# Minibinder variants against Bdellovibrio excinuclease ABC subunit A

The target is excinuclease ABC subunit A from Bdellovibrio.

Target sequence: MKSLILASLLIGSSAFADTTLFNCVVPAQTPSVKATVVLADDQSADFVTLTVVEKKGTSTFFFQGDKGSVTEQVKAGSLQFLAMTEQSAQGADGVIVNTGLFSINADQKGAFSGLLLAKGNIYPLSCSK

Starting binder sequence: MSRLQRLWREVERVVEEVIEEAEKAGEEAVPGDFSDLRWEDYPSEEDFLVAVIEVLRRELEERRRR

Modelled complex:
């Protein structure tokens, strides 16, 4: 009985962990808004999830780029994209109406400064890898 | 640099100026009139970014007048 090898291959296809690209806060005396940018482990494309956690709740924004494009931009010290929130617009005909504009750039001190324009707000971001 | 890249740079530049003006006034960079901006109302990313820049420039001008 040699099925152990096949079962090992099926189970041994371990999911690679997603990569956290940036951990961010909105600067404040007591920061209460946090954002995390995560690159999914996918071989066909660069899938990016931006998650914003604030007192009112959690918002999630999605972006898809060509494979390698996000990592190449991050290596170059910047990343910009339009992302769609997972929240559906109530009353829209199934069209996603909430778009986020995300930009992040390396600053002079080796940290990252960013912004998110979404939900009618400006979220300035202070980020680290 | 493509037109799209130039528009992204302009968004970033104007936002930085808005944040600087808010900090000079001892204020947070408070949301402007962005609630009406929906990407679905625009035929391209470039057109959407132009609209965003116009909103940001109005916000910047208003902060500088105070």
């Amino acid at each position: 009985m040699k099925s152990l090898i096949l079962a090992s291959l099926l189970i041994g296809s371990s999911a690679f962990a997603d990569t956290t690209l940036f951990n961010c806060v909105v600067p404040a005396q007591t920061p209460s808004v946090k954002a995390t940018v995560v690159l999914a482990d996918d071989q066909s494309a660069d899938f990016v999830t931006l998650t914003v956690v604030e007192k009112k709740g959690t918002s999630t924004f999605f972006f898809q780029g060509d494979k390698g494009s996000v990592t190449e931009q991050v290596k170059a010290g910047s990343l910009q994209f339009l992302a769609m929130t997972e929240q559906s617009a109530q009353g829209a005909d199934g069209v996603i109406v909430n778009t986020g504009l995300f930009s992040i750039n390396a600053d002079q001190k080796g940290a990252f400064s960013g912004l998110l324009l979404a939900k009618g707000n400006i979220y300035p971001l202070s980020c680290s890898k | 640099m493509s037109r799209l890249q130039r528009l992204w740079r302009e968004v970033e530049r104007v936002v930085e100026e808005v944040i600087e003006e808010a900090e000079k006034a001892g204020e947070e960079a408070v949301p402007g009139d962005f609630s009406d901006l929906r990407w679905e109302d625009y035929p391209s990313e470039e057109d959407f970014l132009v609209a965003v820049i116009e909103v940001l420039r109005r916000e910047l001008e208003e902060r500088r007048r105070r």

All structures and binding effects here are computed rather than measured, so experiments could show something different.

## Glu12 to Val

Replacing Glu12 with Val in the binder's first helix weakens predicted binding relative to the starting design, which serves as the reference. Glu12 lies against target Ser103 and forms a hydrogen bond with it. Valine's short, nonpolar side chain cannot make that bond, a likely reason why the candidate has no reliable placement on the target. Glu12 stays.

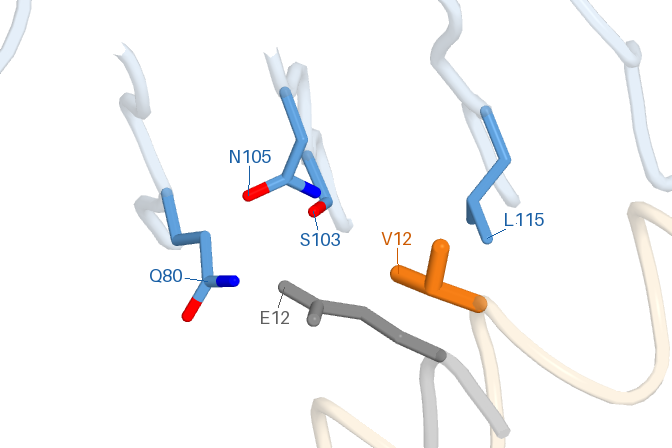
Binder Glu12 to Val, with the old side chain in gray, the new one in orange, and target Gln80, Ser103, Asn105 and Leu115 in blue. The close-ups each come from a single predicted structure, whose polar contacts are dashed; the text follows the consensus of the predictions, so the two can differ.

## Glu12 to Lys and Leu49 to Tyr

This candidate combines Glu12 to Lys with Leu49 to Tyr, and it underperforms in silico. Lysine reverses the charge beside target Ser103, while tyrosine puts a larger, more polar group where Leu49, in the binder's second helix, meets target Leu101. Either could be responsible, and the modelled complex is too uncertain to show their new contacts. Neither is kept.

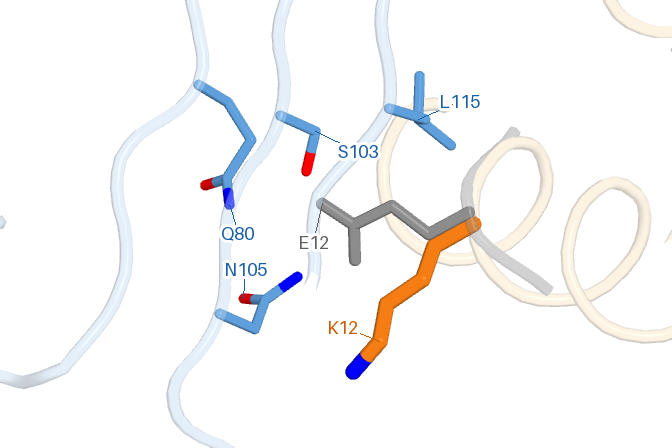
Binder Glu12 to Lys, overlaid on the reference pose near target Gln80, Ser103, Asn105 and Leu115.

## Phe34 to Val

Computed binding goes down when Phe34, in the binder's loop, becomes Val. The phenyl ring rests on target Gly120, Asn121 and Ile122, where a loop runs into a strand. Valine is probably too small to cover that stretch, although the candidate yields no dependable structure to confirm this. The reference is unchanged.

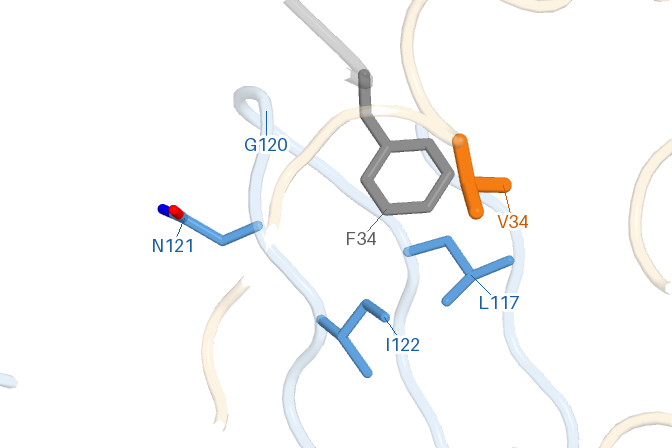
Binder Phe34 to Val beside target Leu117, Gly120, Asn121 and Ile122.

## Phe34 to Thr

With Phe34 changed to Thr, the candidate is expected to be a weaker binder. Its position on the target is also unresolved. Threonine is about the size of valine but carries a hydroxyl. Since both lose ground, the missing ring seems a better explanation than the polarity of its replacement. Phe34 is retained.

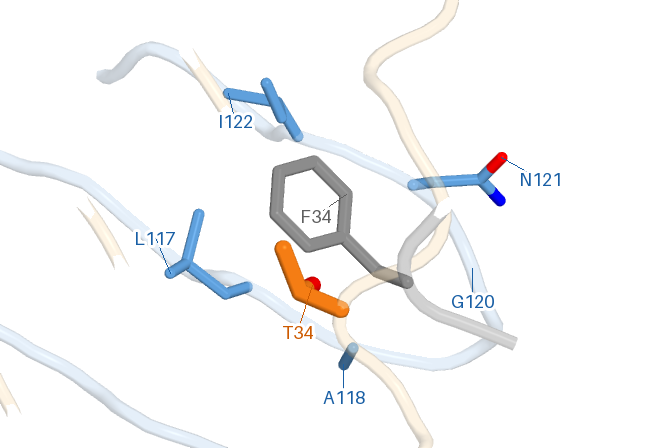
Binder Phe34 to Thr with target Leu117, Ala118, Gly120, Asn121 and Ile122.

## Trp8 to Gln and Glu12 to His

Together, Trp8 to Gln and Glu12 to His are predicted to diminish binding. Trp8, in the binder's first helix, spreads across two target strands, touching Gln80, Phe81 and Leu82 on one and Leu101, Phe102 and Ser103 on the other. Glutamine offers much less flat, nonpolar surface, and histidine may not reproduce the glutamate's hydrogen bond. No convincing complex emerges, and the two effects cannot be separated. Both replacements are dropped.

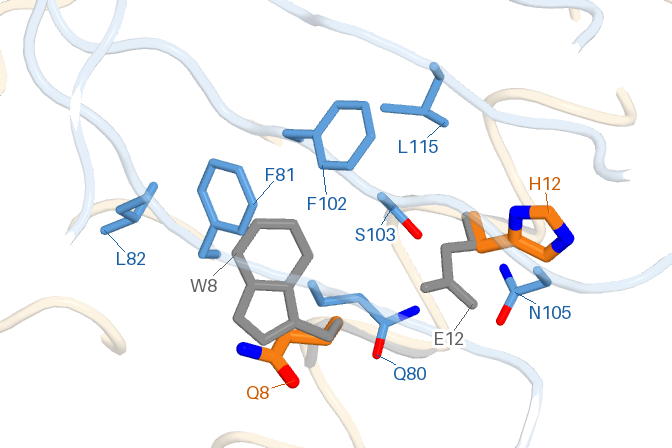
Binder Trp8 to Gln and Glu12 to His, overlaid on the reference pose with target Gln80, Phe81, Leu82, Phe102 and Ser103.

## Glu45 to Val

Changing Glu45 to Val in the second helix gives weaker predicted binding. Glu45 leans on target Leu82, so a nonpolar replacement might look suitable, yet the candidate cannot be placed with confidence. Valine has a shorter reach than glutamate, and its branch close to the backbone is less favorable in a helix. Either property could matter, and Glu45 remains.

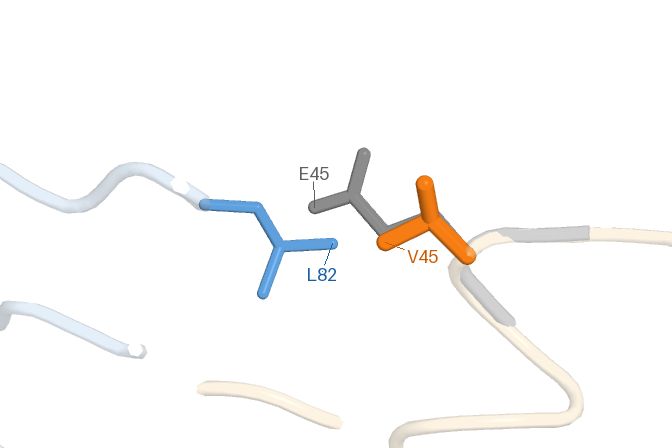
Binder Glu45 to Val, overlaid on the reference pose next to target Leu82.

## Gly32 to Tyr

The loop replacement Gly32 to Tyr outperforms the reference in silico. Gly32 only grazes target Gly120, whereas Tyr32 makes backbone-to-backbone hydrogen bonds with target Gly120 and Asn121 and packs against target Ile122. Binder Phe34, meanwhile, gives up its own contact with that isoleucine.

The new hydrogen bonds do not involve the tyrosine hydroxyl. Glycine is unusually flexible, so adding a side chain may steady the loop for backbone pairing while also covering nonpolar surface. This candidate becomes the reference.

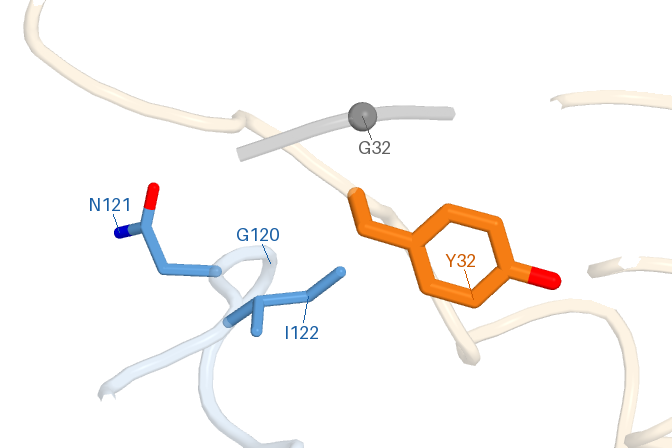
Binder Gly32 to Tyr alongside target Gly120, Asn121 and Ile122.

## Ile19 to Ser

Predicted binding is far weaker after Ile19 to Ser in the first helix. In the current reference, Ile19 sits against target Ile122, pairing two hydrophobic side chains. Small, polar serine would probably leave that patch poorly covered and might also loosen the binder's own packing. The candidate has no well-defined bound arrangement, and Ile19 is kept.

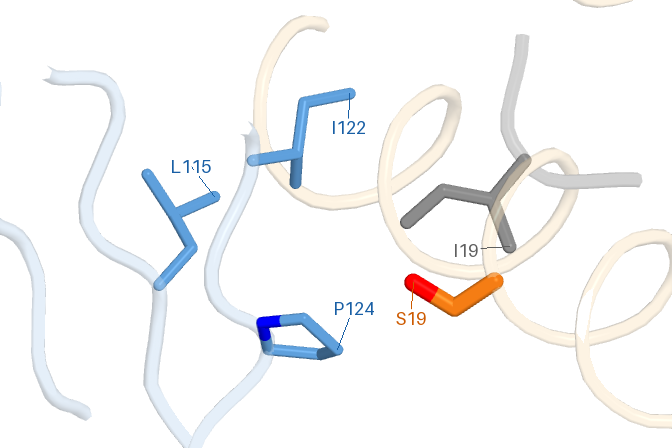
Binder Ile19 to Ser near target Leu115, Ile122 and Pro124.

## Val52 to Gly

When Val52 in the second helix becomes Gly, computed binding goes down sharply. Val52 contacts target Leu101, part of the hydrophobic surface on the strands. Glycine removes the side chain altogether and tends to destabilize helices. Lost packing and a less stable fold are both plausible causes, and the uncertain model does not distinguish them. The reference stands.

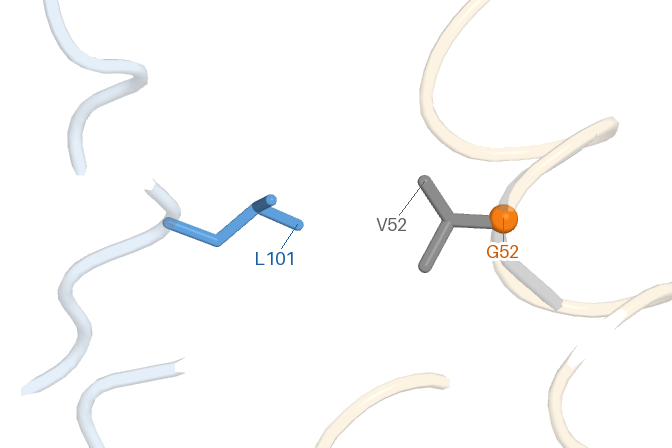
Binder Val52 to Gly, overlaid on the reference pose by target Leu101.

## Val15 to Ala and Phe48 to Leu

A candidate carrying Val15 to Ala and Phe48 to Leu, one in each helix, underperforms in silico. Binder Val15 packs against target Leu115, Leu117 and Ile122, while alanine only brushes the two leucines. Binder Phe48 reaches target Leu82, Thr99 and Leu101, of which its replacement keeps just Leu82.

New contacts appear from binder Val18 to target Ile122 and from binder Arg38 to target Gly94, but they apparently do not offset the thinner packing. The loss cannot be assigned to one replacement, and the pair is set aside.

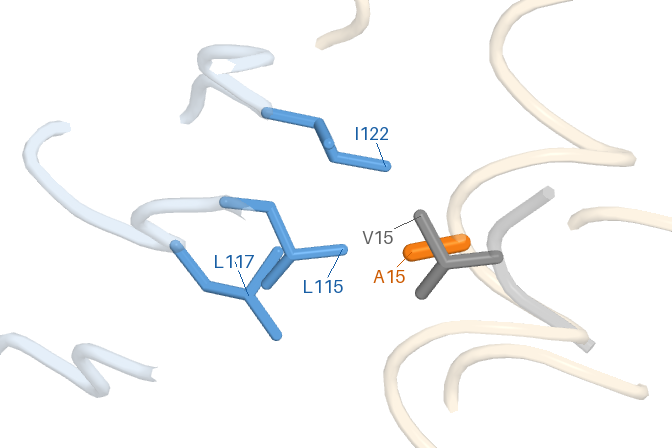
Binder Val15 to Ala facing target Leu115, Leu117 and Ile122.

## Tyr32 to Val

Tyr32 to Val is predicted to boost binding by a large margin. Val32 keeps the backbone hydrogen bond with target Gly120 and the packing against target Ile122, though the bond with target Asn121 disappears. Binder Val18 also comes into contact with target Ile122.

Valine favors an extended backbone, which may suit a loop running beside a target strand, and its compact shape may let neighbors settle closer. The contacts alone do not explain so large a gain. The Val32 candidate is the new reference.

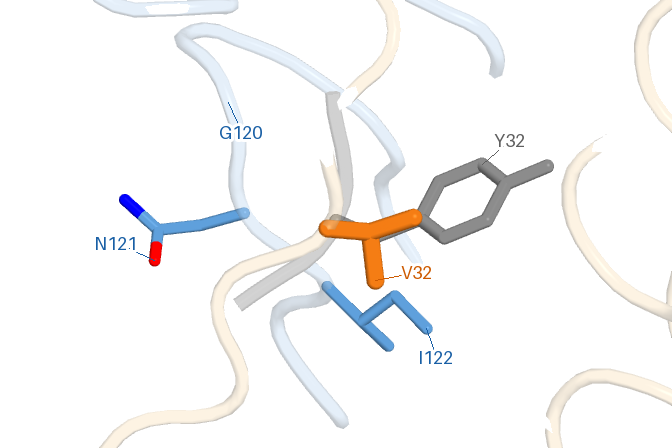
Binder Tyr32 to Val with target Gly120, Asn121 and Ile122.

## Glu40 to Arg and Leu56 to Tyr

With Glu40 to Arg in the loop and Leu56 to Tyr in the second helix, the candidate is expected to be a much weaker binder. Glu40 has only a glancing contact with target Asn98, while Leu56 rests on target Leu117. Tyrosine may crowd that leucine pairing, or the charge reversal may disturb the loop. Without a trustworthy pose or either replacement alone, the cause stays open. Neither carries forward.

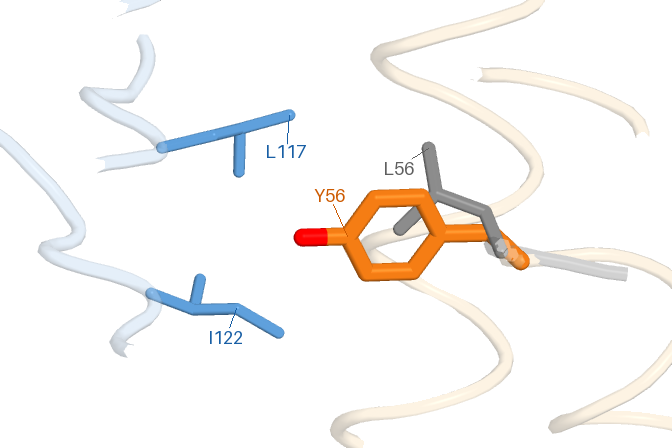
Binder Leu56 to Tyr near target Leu117 and Ile122.

## Glu12 to Arg

Replacing Glu12 with Arg greatly diminishes predicted binding. In this reference, Glu12 forms hydrogen bonds with target Ser103 and Asn105 and packs against target Ser103 and Leu115. Arginine touches target Asn105 and Leu115 but makes neither bond. Glutamate's carboxylate accepts hydrogen bonds, whereas arginine's longer side chain donates them, which suggests that this site prefers an acceptor of the appropriate reach. Glu12 stays.

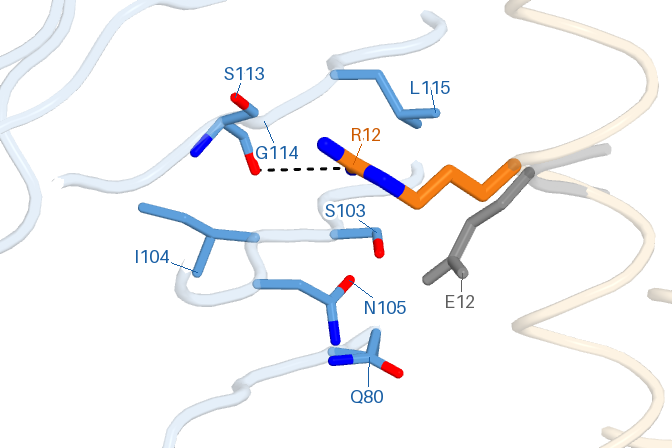
Binder Glu12 to Arg among target Gln80, Ser103, Asn105, Ser113 and Leu115.

## Glu12 to Phe

The Glu12 to Phe candidate underperforms heavily in silico. A phenyl ring could in principle pack against target Leu115, but it cannot hydrogen-bond to target Ser103 or Asn105, and no credible binding mode is found. Along with the valine and arginine results, this implies that neither nonpolar surface nor length substitutes for glutamate's polar contacts. The replacement is discarded.

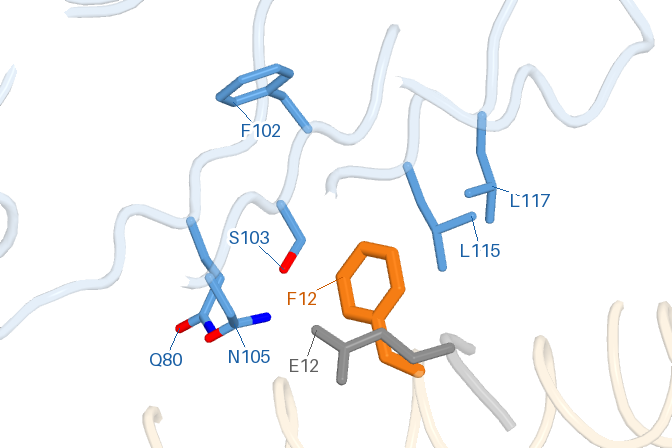
Binder Glu12 to Phe with target Gln80, Ser103, Asn105, Leu115 and Leu117.

## Val18 to Ile and Val30 to Ser

Computed binding falls when Val18 to Ile, in the first helix, is paired with Val30 to Ser, in the loop. Binder position 18 touches target Ile122 with either side chain. Binder Val30 both packs against that isoleucine and pairs with it backbone to backbone. Serine still hydrogen-bonds to the isoleucine's backbone, but its packing shifts to target Asn121.

Reduced hydrophobic cover is a reasonable explanation, although the extra bulk at position 18 could contribute. Both valines are retained.

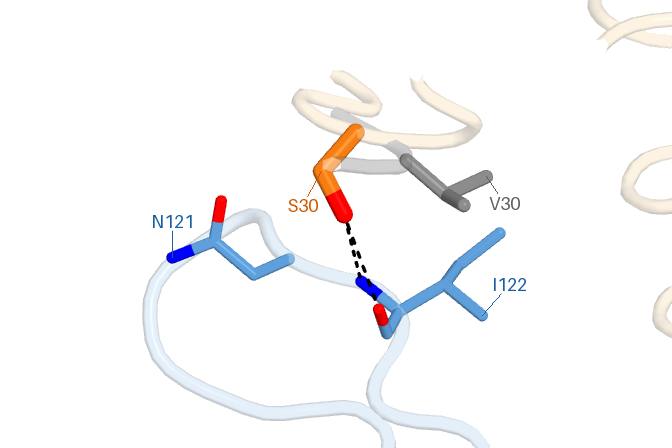
Binder Val30 to Ser beside target Asn121 and Ile122.

## Glu28 to Phe

Predicted binding is weaker with Glu28 to Phe in the binder's loop. Glu28 lies against Ala28 and Gln29 in a target loop and hydrogen-bonds to the backbone of target Thr30. Phenylalanine loses that bond and merely skims target Gln29, so the ring appears to find no useful nonpolar surface here. The reference keeps Glu28.

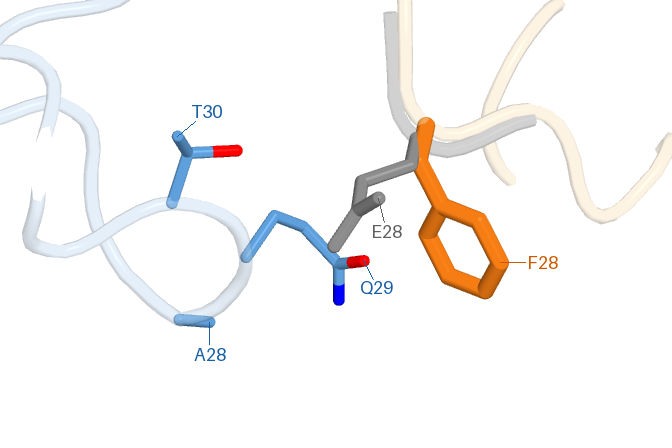
Binder Glu28 to Phe next to target Ala28, Gln29 and Thr30.

## Val15 to Ala and Ala29 to Glu

Combining Val15 to Ala with Ala29 to Glu gives a candidate expected to be a stronger binder. In the first helix, Ala15 keeps contact with target Ile122 but no longer packs against target Leu115 or Leu117. In the loop, Glu29 lightly touches target Gln29, as alanine does, and also grazes target Asn121. Elsewhere, binder Trp39 gains contact with target Lys2, and binder Glu12 loses its packing against target Leu115.

These shifts offer no clear reason for the gain. Ala15 appears in both a favorable and an unfavorable pair, and neither replacement here is tested alone, so neither can take the credit. Both carry forward.

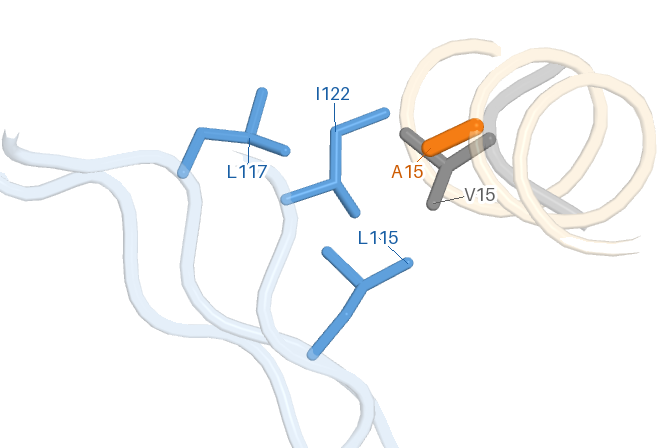
Binder Val15 to Ala shown with target Leu115, Leu117 and Ile122.

## The design with Ala15, Glu29 and Val32

The best design overall differs from the start by Val15 to Ala, Ala29 to Glu and Gly32 to Val. Its predicted binding is far stronger than the starting design's, and its interface is modelled with confidence.

Final binder sequence: MSRLQRLWREVERVAEEVIEEAEKAGEEEVPVDFSDLRWEDYPSEEDFLVAVIEVLRRELEERRRR

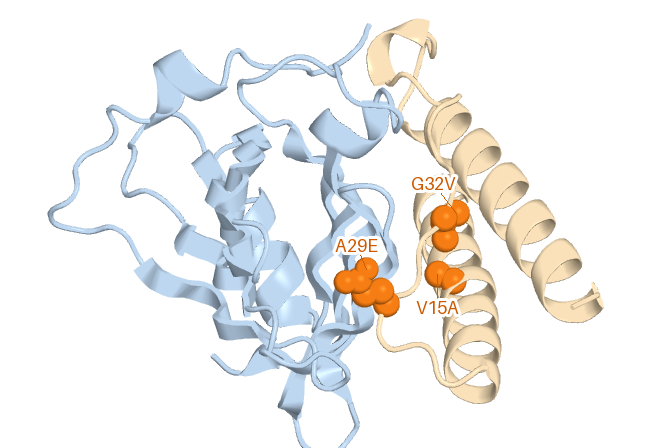
The whole final complex, with the target in pale blue, the binder in pale orange and the side chains that differ from the start as orange spheres.

## What the predictions favor for this target

The predictions favor broad hydrophobic cover of the target's strands. Binder Trp8 and Phe48 both lie over target Leu82 and Leu101, with binder Val52 also on Leu101 and binder Glu45 on Leu82. Position 52 appears to need a nonpolar side chain, and position 45 does better with glutamate than valine. The aromatics at 8 and 48 look worth keeping, though each is replaced only as part of a pair. Binder Trp39, never varied, extends the cover to target Lys2, Leu4 and Met84.

Target Ile122 is a second focus, surrounded by binder Ala15, Val18, Ile19, Val30 and Val32, with binder Phe34 nearby on target Leu117. The favored loop pairs its backbone with target Ile122 and Gly120 through positions 30 and 32. At 32, valine ranks well above tyrosine, which ranks above glycine. Position 19 appears to need hydrophobic bulk, and position 34 prefers its ring to small branched side chains.

Polar sites call for matching partners. Binder Glu12, bonded to target Ser103 and Asn105, does better in silico than every alternative tried, and binder Glu28 is preferred to phenylalanine. The predictions argue against trading these glutamates for nonpolar groups, and most strongly against arginine or phenylalanine at 12, serine at 19, glycine at 52, and the combination of Arg40 with Tyr56.